Substitutions in an antibody Fv against a Malassezia Cx9C protein

The target is Cx9C motif-containing protein 4, mitochondrial, from Malassezia.

Target sequence: MAVDPANPCQPHACDIQACIQRNQFQQERCEHLVKKLYACCAAFYEKHGRDTECVSCPKPEAVDRKRAAWGDSH

Starting Fv, numbered sequentially along each chain: VH: QVQLQQPGAELVKPGASVKLSCKASGYTFTDSSIHWVKQRPGRGLEWIGRIWPYFDLEAYNEKFKSKATLTVDKPSSTAYMALSSLTSADSAVYYCARDIPDIPNAFAYWGQGTTLTVSS VL: QAVVTQESALTTSPGETVTLTCRSSTGAGAGGYYANWVQEKPDHLFTGLIGGTSNRFPGVPARFSGSLIGDKAALTITGGQTEDEAIYFCALANLMGAVFGGGTKLTVL

Predicted structure:
Amino acid sequence: MAVDPANPCQPHACDIQACIQRNQFQQERCEHLVKKLYACCAAFYEKHGRDTECVSCPKPEAVDRKRAAWGDSH
Amino acid sequence: QVQLQQPGAELVKPGASVKLSCKASGYTFTDSSIHWVKQRPGRGLEWIGRIWPYFDLEAYNEKFKSKATLTVDKPSSTAYMALSSLTSADSAVYYCARDIPDIPNAFAYWGQGTTLTVSS
Amino acid sequence: QAVVTQESALTTSPGETVTLTCRSSTGAGAGGYYANWVQEKPDHLFTGLIGGTSNRFPGVPARFSGSLIGDKAALTITGGQTEDEAIYFCALANLMGAVFGGGTKLTVL
Repeated sequence: MAVDPANPCQPHACDIQACIQRNQFQQERCEHLVKKLYACCAAFYEKHGRDTECVSCPKPEAVDRKRAAWGDSH
Repeated sequence: QVQLQQPGAELVKPGASVKLSCKASGYTFTDSSIHWVKQRPGRGLEWIGRIWPYFDLEAYNEKFKSKATLTVDKPSSTAYMALSSLTSADSAVYYCARDIPDIPNAFAYWGQGTTLTVSS
Repeated sequence: QAVVTQESALTTSPGETVTLTCRSSTGAGAGGYYANWVQEKPDHLFTGLIGGTSNRFPGVPARFSGSLIGDKAALTITGGQTEDEAIYFCALANLMGAVFGGGTKLTVL
């Protein structure tokens, strides 16, 4: 699937969606994919600025908070 | 019996903030996500955003990213939407709706809505 | 952002089959988006019908079905009933985004 340049993290969001659907009551199996989305979104905001729209991404502050909680801070 | 309980009405002044609640029962709160939807007369439905209690993952319509903040309190099985810097344009009915685990993008079950009136 | 378009109004008769459509500029199934159908009855009574484009929720009558027809999502009511008179909203949603259409007012005469 071609990546929309305005939505470079969309493939990661799609992977989470498929994983949740496949693992309905075992959502812990999808946590690694959520981390991949957040990593992608952090890179997007670093490259393009925190005020830049990213449709497939949480707010920049939420990305910072979750990555700090996982120990992924730069 | 799945229920999403919302207060019927809120009256607030311009410039204030409000925190709307959505109390879930009849299912395991962390198995699903909760959407928030705005309805104004003649304006149809606007999707505000969505939160997954299990992941603490939030999604927002870009129009509402600076207006709305979505949170959950897992022990009380309650979702919240905070709206800031209220104006008359924020007067509307606000709904929460949930998906179900095998259809994770769904709007399967809806609360009765909270009528928010922003008036001086 | 994508705009989701629905017929503003449709009229049918009891026992007839009617199809409501839902489209966006990029195609209803594009980008990992799935169609959702929601019924609104007076007074602000919202009921989910279909999610995942074709999946009926528990308790929803079998006369309601969802599909893709070309680049559009469709809600088909086979053998419509008088109580099906309502407003029907389409929402195209993926994990991180959703857009509602303007709604279709279905009249059953």

All structures here are computed, so every effect on binding is a prediction and not a measurement.

Trial 1 makes VL G31M/M96A, and predicted affinity is essentially unchanged. VL M96 lies against target S56, C57 and P58, whereas alanine reaches only S56. The methionine at VL 31 merely grazes target M1, A2 and C14. Elsewhere, VL G32 loses its backbone hydrogen bond to target Q17, while VH E58 gains contact with target P58 and K59, so losses and gains may cancel. The starting design remains the parent sequence.

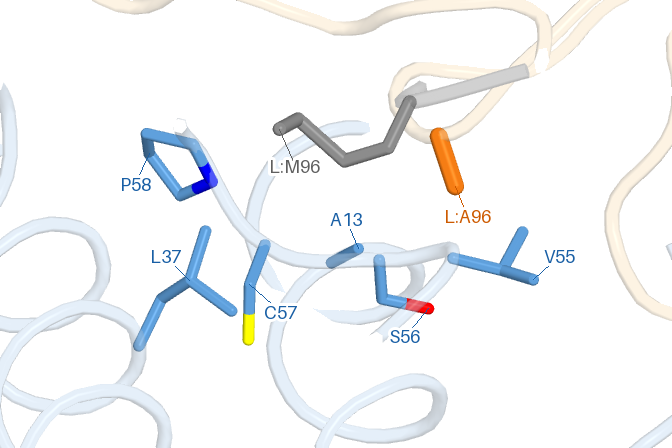
VL M96A near target S56, C57 and P58, with the old side chain in gray, the new one in orange and target residues in blue. In every panel, a dashed line is a polar contact in that particular model; some don't hold up in repeat predictions, and the text doesn't count them.

Trial 2 makes VH D31L/L57R, and computed binding goes down sharply. In the parent sequence, VH D31 rests on target F25 and VH L57 on target Y38. The variant cannot be placed reliably on the target, so there are no new contacts to interpret. A charged arginine may be a poor substitute for leucine beside an aromatic ring, but either substitution could be responsible. Neither is kept.

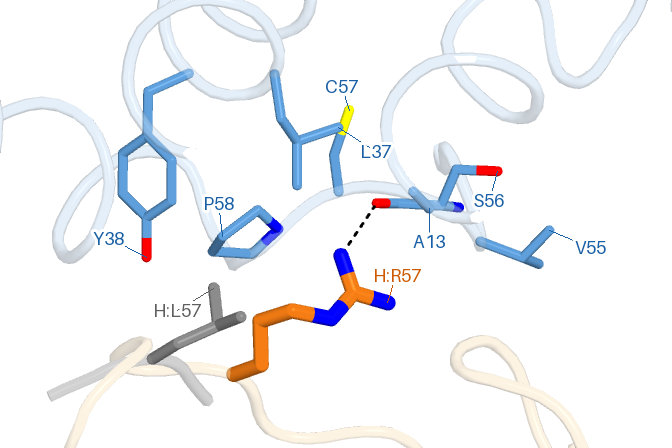
VH L57R with target L37, Y38 and the loop from V55 to P58.

Trial 3 makes VL Y34Q/N94R, and predicted affinity rises. VL Y34 packs against target Q17, while the smaller glutamine only brushes Q17 and Q21. Arginine at VL 94 extends the asparagine's faint contact with target Q17 to Q10 and V55. A salt bridge also appears between VH D56 and target R65. Such light local contacts do not clearly explain the gain. Both substitutions enter the parent sequence.

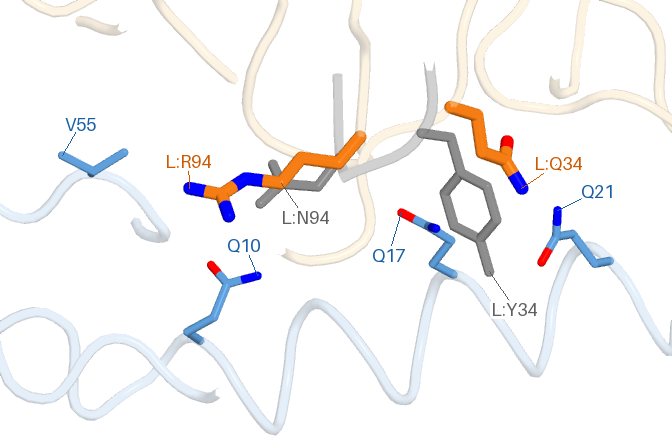
VL Y34Q/N94R with target Q10, Q17, Q21 and V55.

In trial 4, VH P104I, the modelled interaction gets stronger. Both proline and isoleucine at this CDR-H3 position sit against I20 and Q21 on a target helix. The branched hydrophobic side chain may cover that patch better, or removing proline may let the loop settle differently. Farther away, VH E58 picks up target P58 and a hydrogen bond to the K59 backbone, and VH E62 meets target V55. The substitution is carried forward.

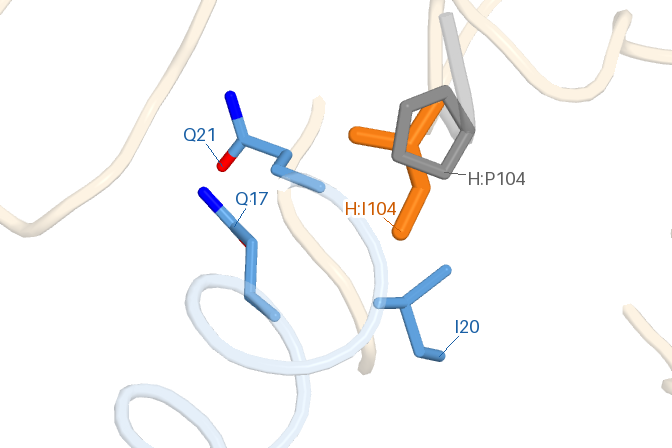
VH P104I beside target Q17, I20 and Q21.

Trial 5, VL F57L, is predicted to be tolerated, with no appreciable change. Neither phenylalanine nor leucine at this CDR-L2 position makes lasting contact with the target, which probably explains the indifference. The parent sequence stays as it is.

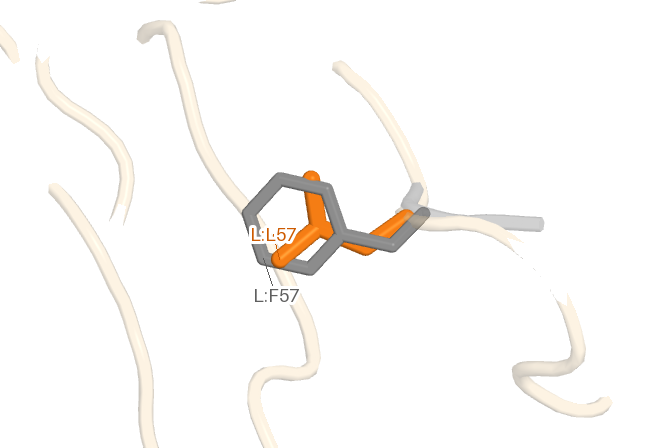
VL F57L, with no target residue near enough to be drawn.

With VH D56R/P101L in trial 6, predicted affinity falls steeply. VH D56 lies against target K66 and hydrogen-bonds through its backbone to target Y38, but arginine hardly engages either. VH L101 keeps the proline's contact with target F25 and adds Q24. VH E58 trades target P58, K59 and A62 for a salt bridge to R65. A positive charge beside target K66 is a plausible cause, although it is not tested alone. The pair is dropped.

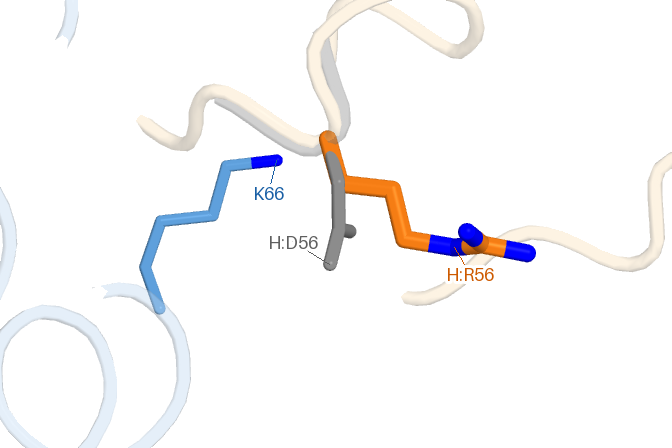
VH D56R next to target K66.

Trial 7 combines VH D56S/E58G with VL G31S/Q34K, and the modelled interaction gets much weaker. No dependable arrangement of the complex emerges. The two VL positions have only glancing contacts in the parent sequence, whereas VH D56 meets target Y38 and K66, and VH E58 meets target P58, K59 and A62. Removing these acidic side chains from a basic stretch of the target is thus the likelier cause. Nothing is carried forward.

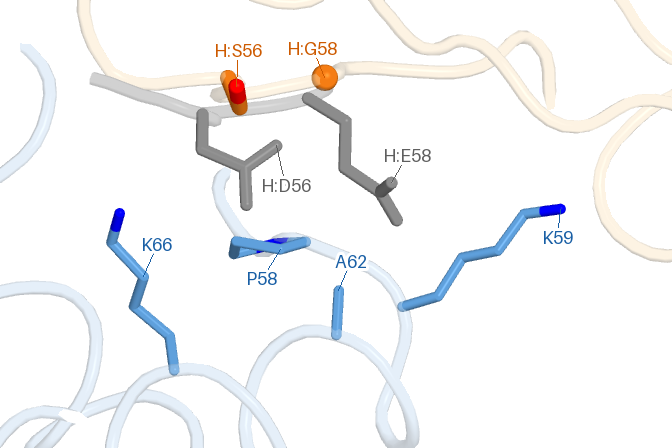
VH D56S/E58G with target P58, K59, A62 and K66.

Trial 8 makes VL G31V, and computed binding holds steady. Glycine in this part of CDR-L1 just skims target Q10, while valine leans on target M1. VH E62 also gains a hydrogen bond to the backbone of target C54. Chain ends are often mobile, so contact with M1 may be worth little. The parent sequence keeps glycine.

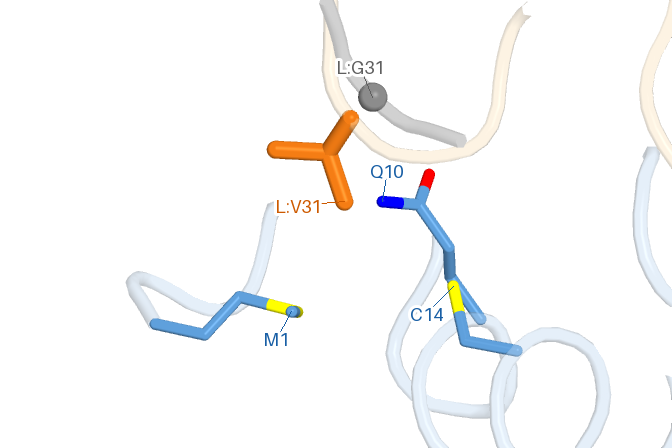
VL G31V near target M1, Q10 and C14.

Trial 9, VH E58W, is predicted to be severely damaging. The glutamate fits against target P58 and A62 and hydrogen-bonds to the K59 backbone, and tryptophan retains only A62. VL L95 also loses its packing with target Q17, and new contacts, including a salt bridge from VH D56 to target K66, do not compensate. A carboxylate can accept a hydrogen bond from a backbone amide, a role the bulky indole cannot fill, which may explain the loss. Glutamate stays.

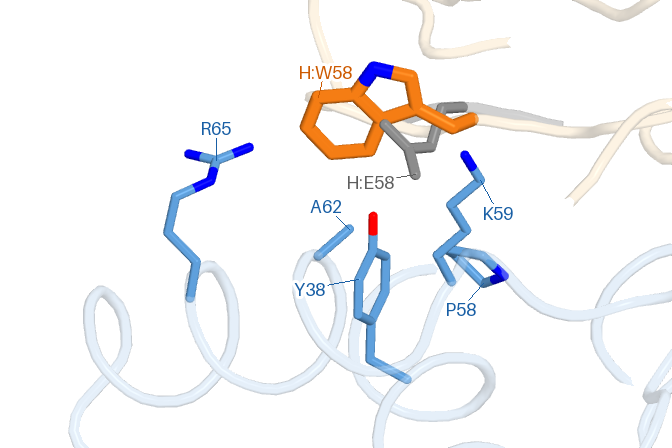
VH E58W among target Y38, P58, K59, A62 and R65.

Trial 10 joins VH F55N/N105Q to VL G31H/G32T, and predicted affinity decreases greatly. The VH F55 ring lies among target I20, Q27, C30, E31 and V34. Asparagine gives up all this packing and makes only a backbone hydrogen bond to target K66. Hydrogen bonds to target Q17 from VH N105 and the VL G32 backbone also vanish, and VL H31 finds no stable partner. Uncovering the largely nonpolar patch under the ring probably matters most, though the substitutions are not separated. All are discarded.

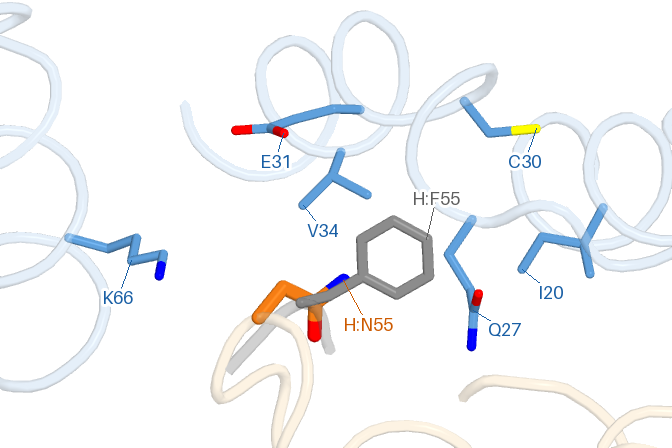
VH F55N with target I20, Q27, C30, E31, V34 and K66.

In trial 11, VH P101Y with VL L95Q, computed binding goes down. VL L95 in CDR-L3 nestles against target A13, I16 and Q17. Glutamine keeps the backbone hydrogen bond to Q17 but shifts to target M1, Q10 and C14, hydrogen-bonding to Q10. VH Y101 retains target F25 and adds Q24. Backbone hydrogen bonds from VH D56 to target Y38 and from VL G32 to target Q17 are lost, so the new contacts may come at the expense of the wider fit. The parent sequence is unchanged.

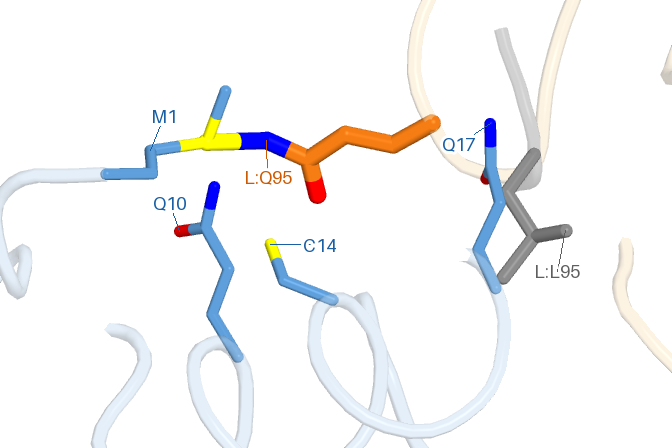
VL L95Q with target M1, Q10, C14 and Q17, the old binder superimposed on the new pose.

Trial 12 makes VL L95R/M96L, and predicted affinity falls. Arginine preserves the backbone hydrogen bond to target Q17 but exchanges the leucine's packing on A13, I16 and Q17 for C14. VL L96 holds target S56 and lets go of C57. VH D56 again loses its bond to target Y38. As with glutamine, a polar side chain at VL 95 may suit this helix face less well than leucine. Neither substitution is retained.

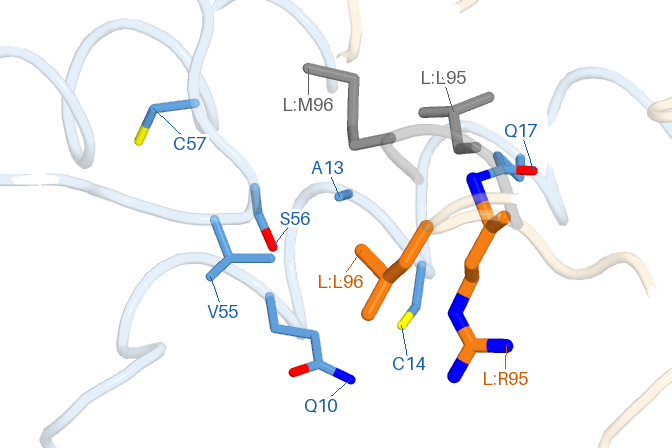
VL L95R/M96L near target A13, C14, Q17, S56 and C57.

Trial 13, VH D31N/F55Y, leaves the modelled interaction about as strong as before. VH N31 rests on target F25 just as aspartate does, suggesting that the charge is dispensable. VH Y55 preserves the ring's contacts with target I20, Q27, C30, E31 and V34, and adds a hydrogen bond to the Q27 backbone without evident benefit. Read alongside trial 10, this points to the aromatic ring as the useful feature. The pair is not adopted.

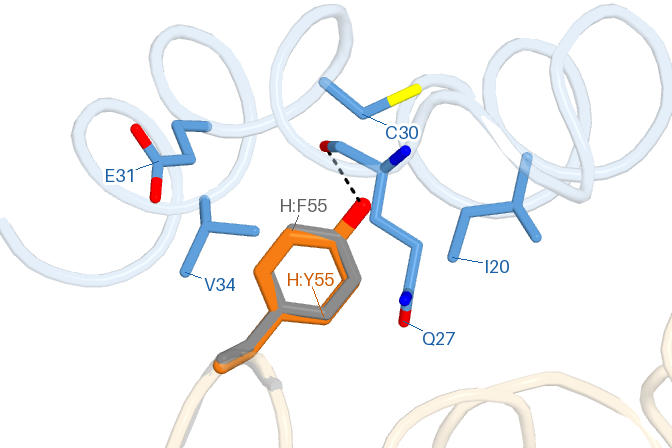
VH F55Y among target I20, Q27, C30, E31 and V34.

Trial 14 makes VH D31P/Y54W/L57V/D102R, and computed binding goes down a long way. VH Y54 lies along target Q27, E28 and E31 and hydrogen-bonds to E31, while tryptophan keeps only E28. VH P31, V57 and R102 still meet target F25, Y38 and Q24, respectively. A backbone hydrogen bond to target Q27 passes from VH T30 to P31, VH F55 loses target I20, and VH D56 loses its bond to target Y38. CDR-H2 appears less well seated, though no single substitution can be blamed. The set is dropped.

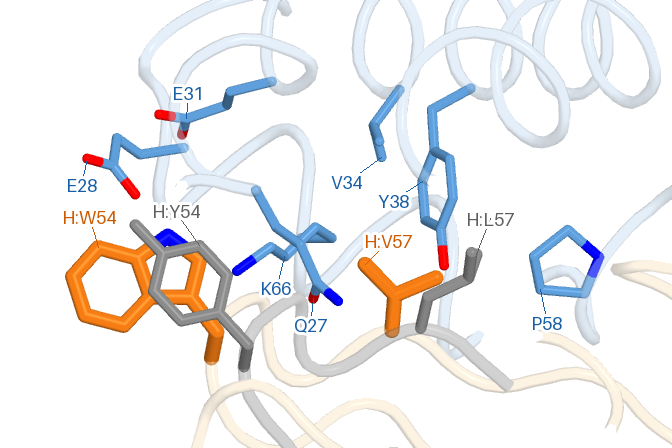
VH Y54W/L57V with target Q27, E28, E31, V34 and Y38.

Trial 15 combines VH D102E/I103V with VL F57L/G97L, and predicted affinity increases. VH D102 touches target Q24, whereas E102 makes a backbone hydrogen bond to target Q21. From positions previously out of contact, VH V103 now brushes target Q21 and VL L97 brushes target V55 and S56. VH E58 loses target A62. VL F57L stays clear of the target and is neutral alone in trial 5, so small adjustments in CDR-H3 and CDR-L3 are the likelier source of the gain. All four join the parent sequence.

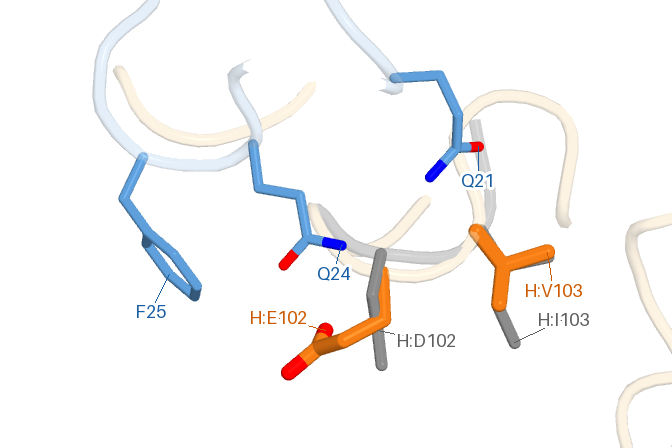
VH D102E/I103V beside target Q21, Q24 and F25.

With VH D56W/E102L in trial 16, the modelled interaction gets far weaker. VH D56 now only grazes target Y38 and K66, while tryptophan lies against target R65 and makes a backbone hydrogen bond to Y38. VH L102 swaps the backbone bond to target Q21 for packing on Q24. The contacts alone hardly account for so large a loss, but removing a negative charge near target R65 and K66 may contribute. Both acidic residues stay.

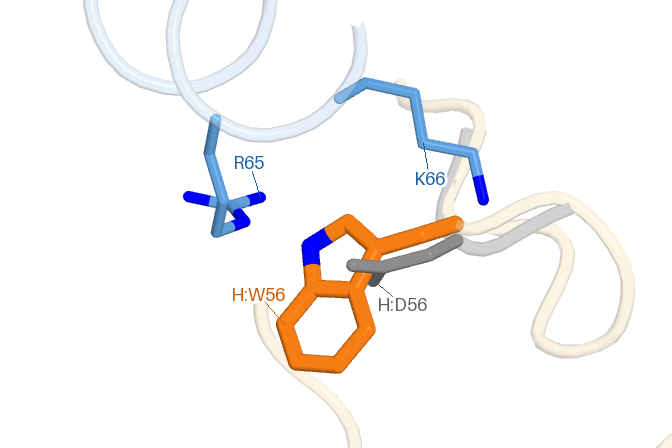
VH D56W next to target R65 and K66.

Trial 17 pairs VH L57F with VL L95R, and predicted affinity decreases. Phenylalanine widens the leucine's contact with target Y38 to include I16, L37 and P58, but neighboring VH E58 loses target P58 and its bond to the K59 backbone. VL L95 by now sits on target M1, Q10, A13 and C14, with a backbone hydrogen bond to S56. Arginine gives up A13 and S56 and hydrogen-bonds to Q10, and VL M96 also leaves target S56. The larger residues may displace more useful contacts than they add. Neither is kept.

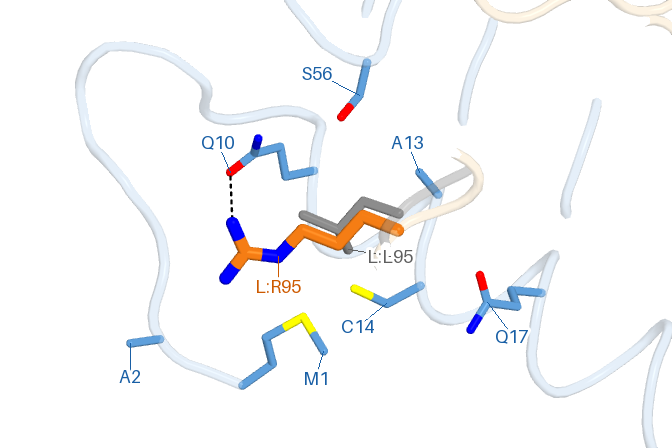
VL L95R with target M1, Q10, A13, C14 and S56.

The best design is the one from trial 15, carrying VH D102E/I103V/P104I and VL Y34Q/F57L/N94R/G97L. Its predicted binding is far stronger than that of the starting design, and its interface is modelled with confidence.

Final Fv: VH: QVQLQQPGAELVKPGASVKLSCKASGYTFTDSSIHWVKQRPGRGLEWIGRIWPYFDLEAYNEKFKSKATLTVDKPSSTAYMALSSLTSADSAVYYCARDIPEVINAFAYWGQGTTLTVSS VL: QAVVTQESALTTSPGETVTLTCRSSTGAGAGGYQANWVQEKPDHLFTGLIGGTSNRLPGVPARFSGSLIGDKAALTITGGQTEDEAIYFCALARLMLAVFGGGTKLTVL

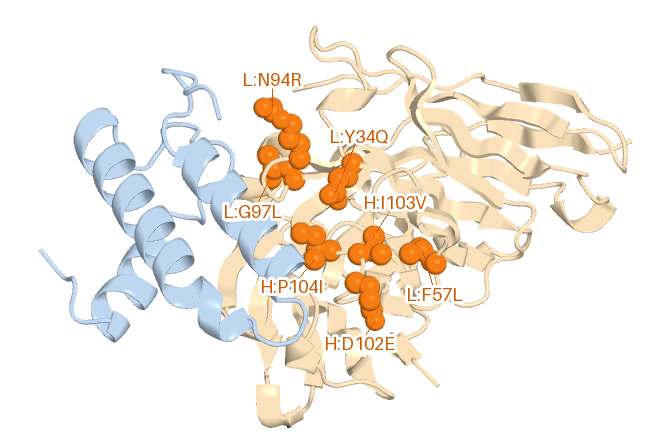
The whole final complex, with the target in pale blue, the binder in pale orange and side chains that differ from the start as orange spheres.

Against this target, the predictions favor an interface centered on CDR-H2. VH 55 appears to need an aromatic ring, phenylalanine or tyrosine, over target I20, C30 and V34, flanked by VH Y54 on target Q27 and E28 and VH L57 on target Y38. Glutamate is favored at VH 58, where it bonds to the backbone of target K59 in a loop also held by framework residues VH Y60, K65, A68 and T69. Aspartate seems preferred at VH 56, near target R65 and K66, although every replacement there comes with other substitutions.

In CDR-H3, the predictions favor isoleucine over proline at VH 104, against target Q17, I20 and Q21, the only gain traced to a single substitution. VH D31 and P101 cover target F25. In CDR-L3, hydrophobic VL L95 and M96 meet the helix around target A13, while VL 31 and 57 seem to matter little.

The changes to avoid are those that accompany weaker computed binding: losing the acids at VH 56 and 58, removing the ring at VH 55, and placing glutamine or arginine at VL 95. Extra bulk in CDR-H2 also calls for caution, since it can add contacts while predicted affinity falls.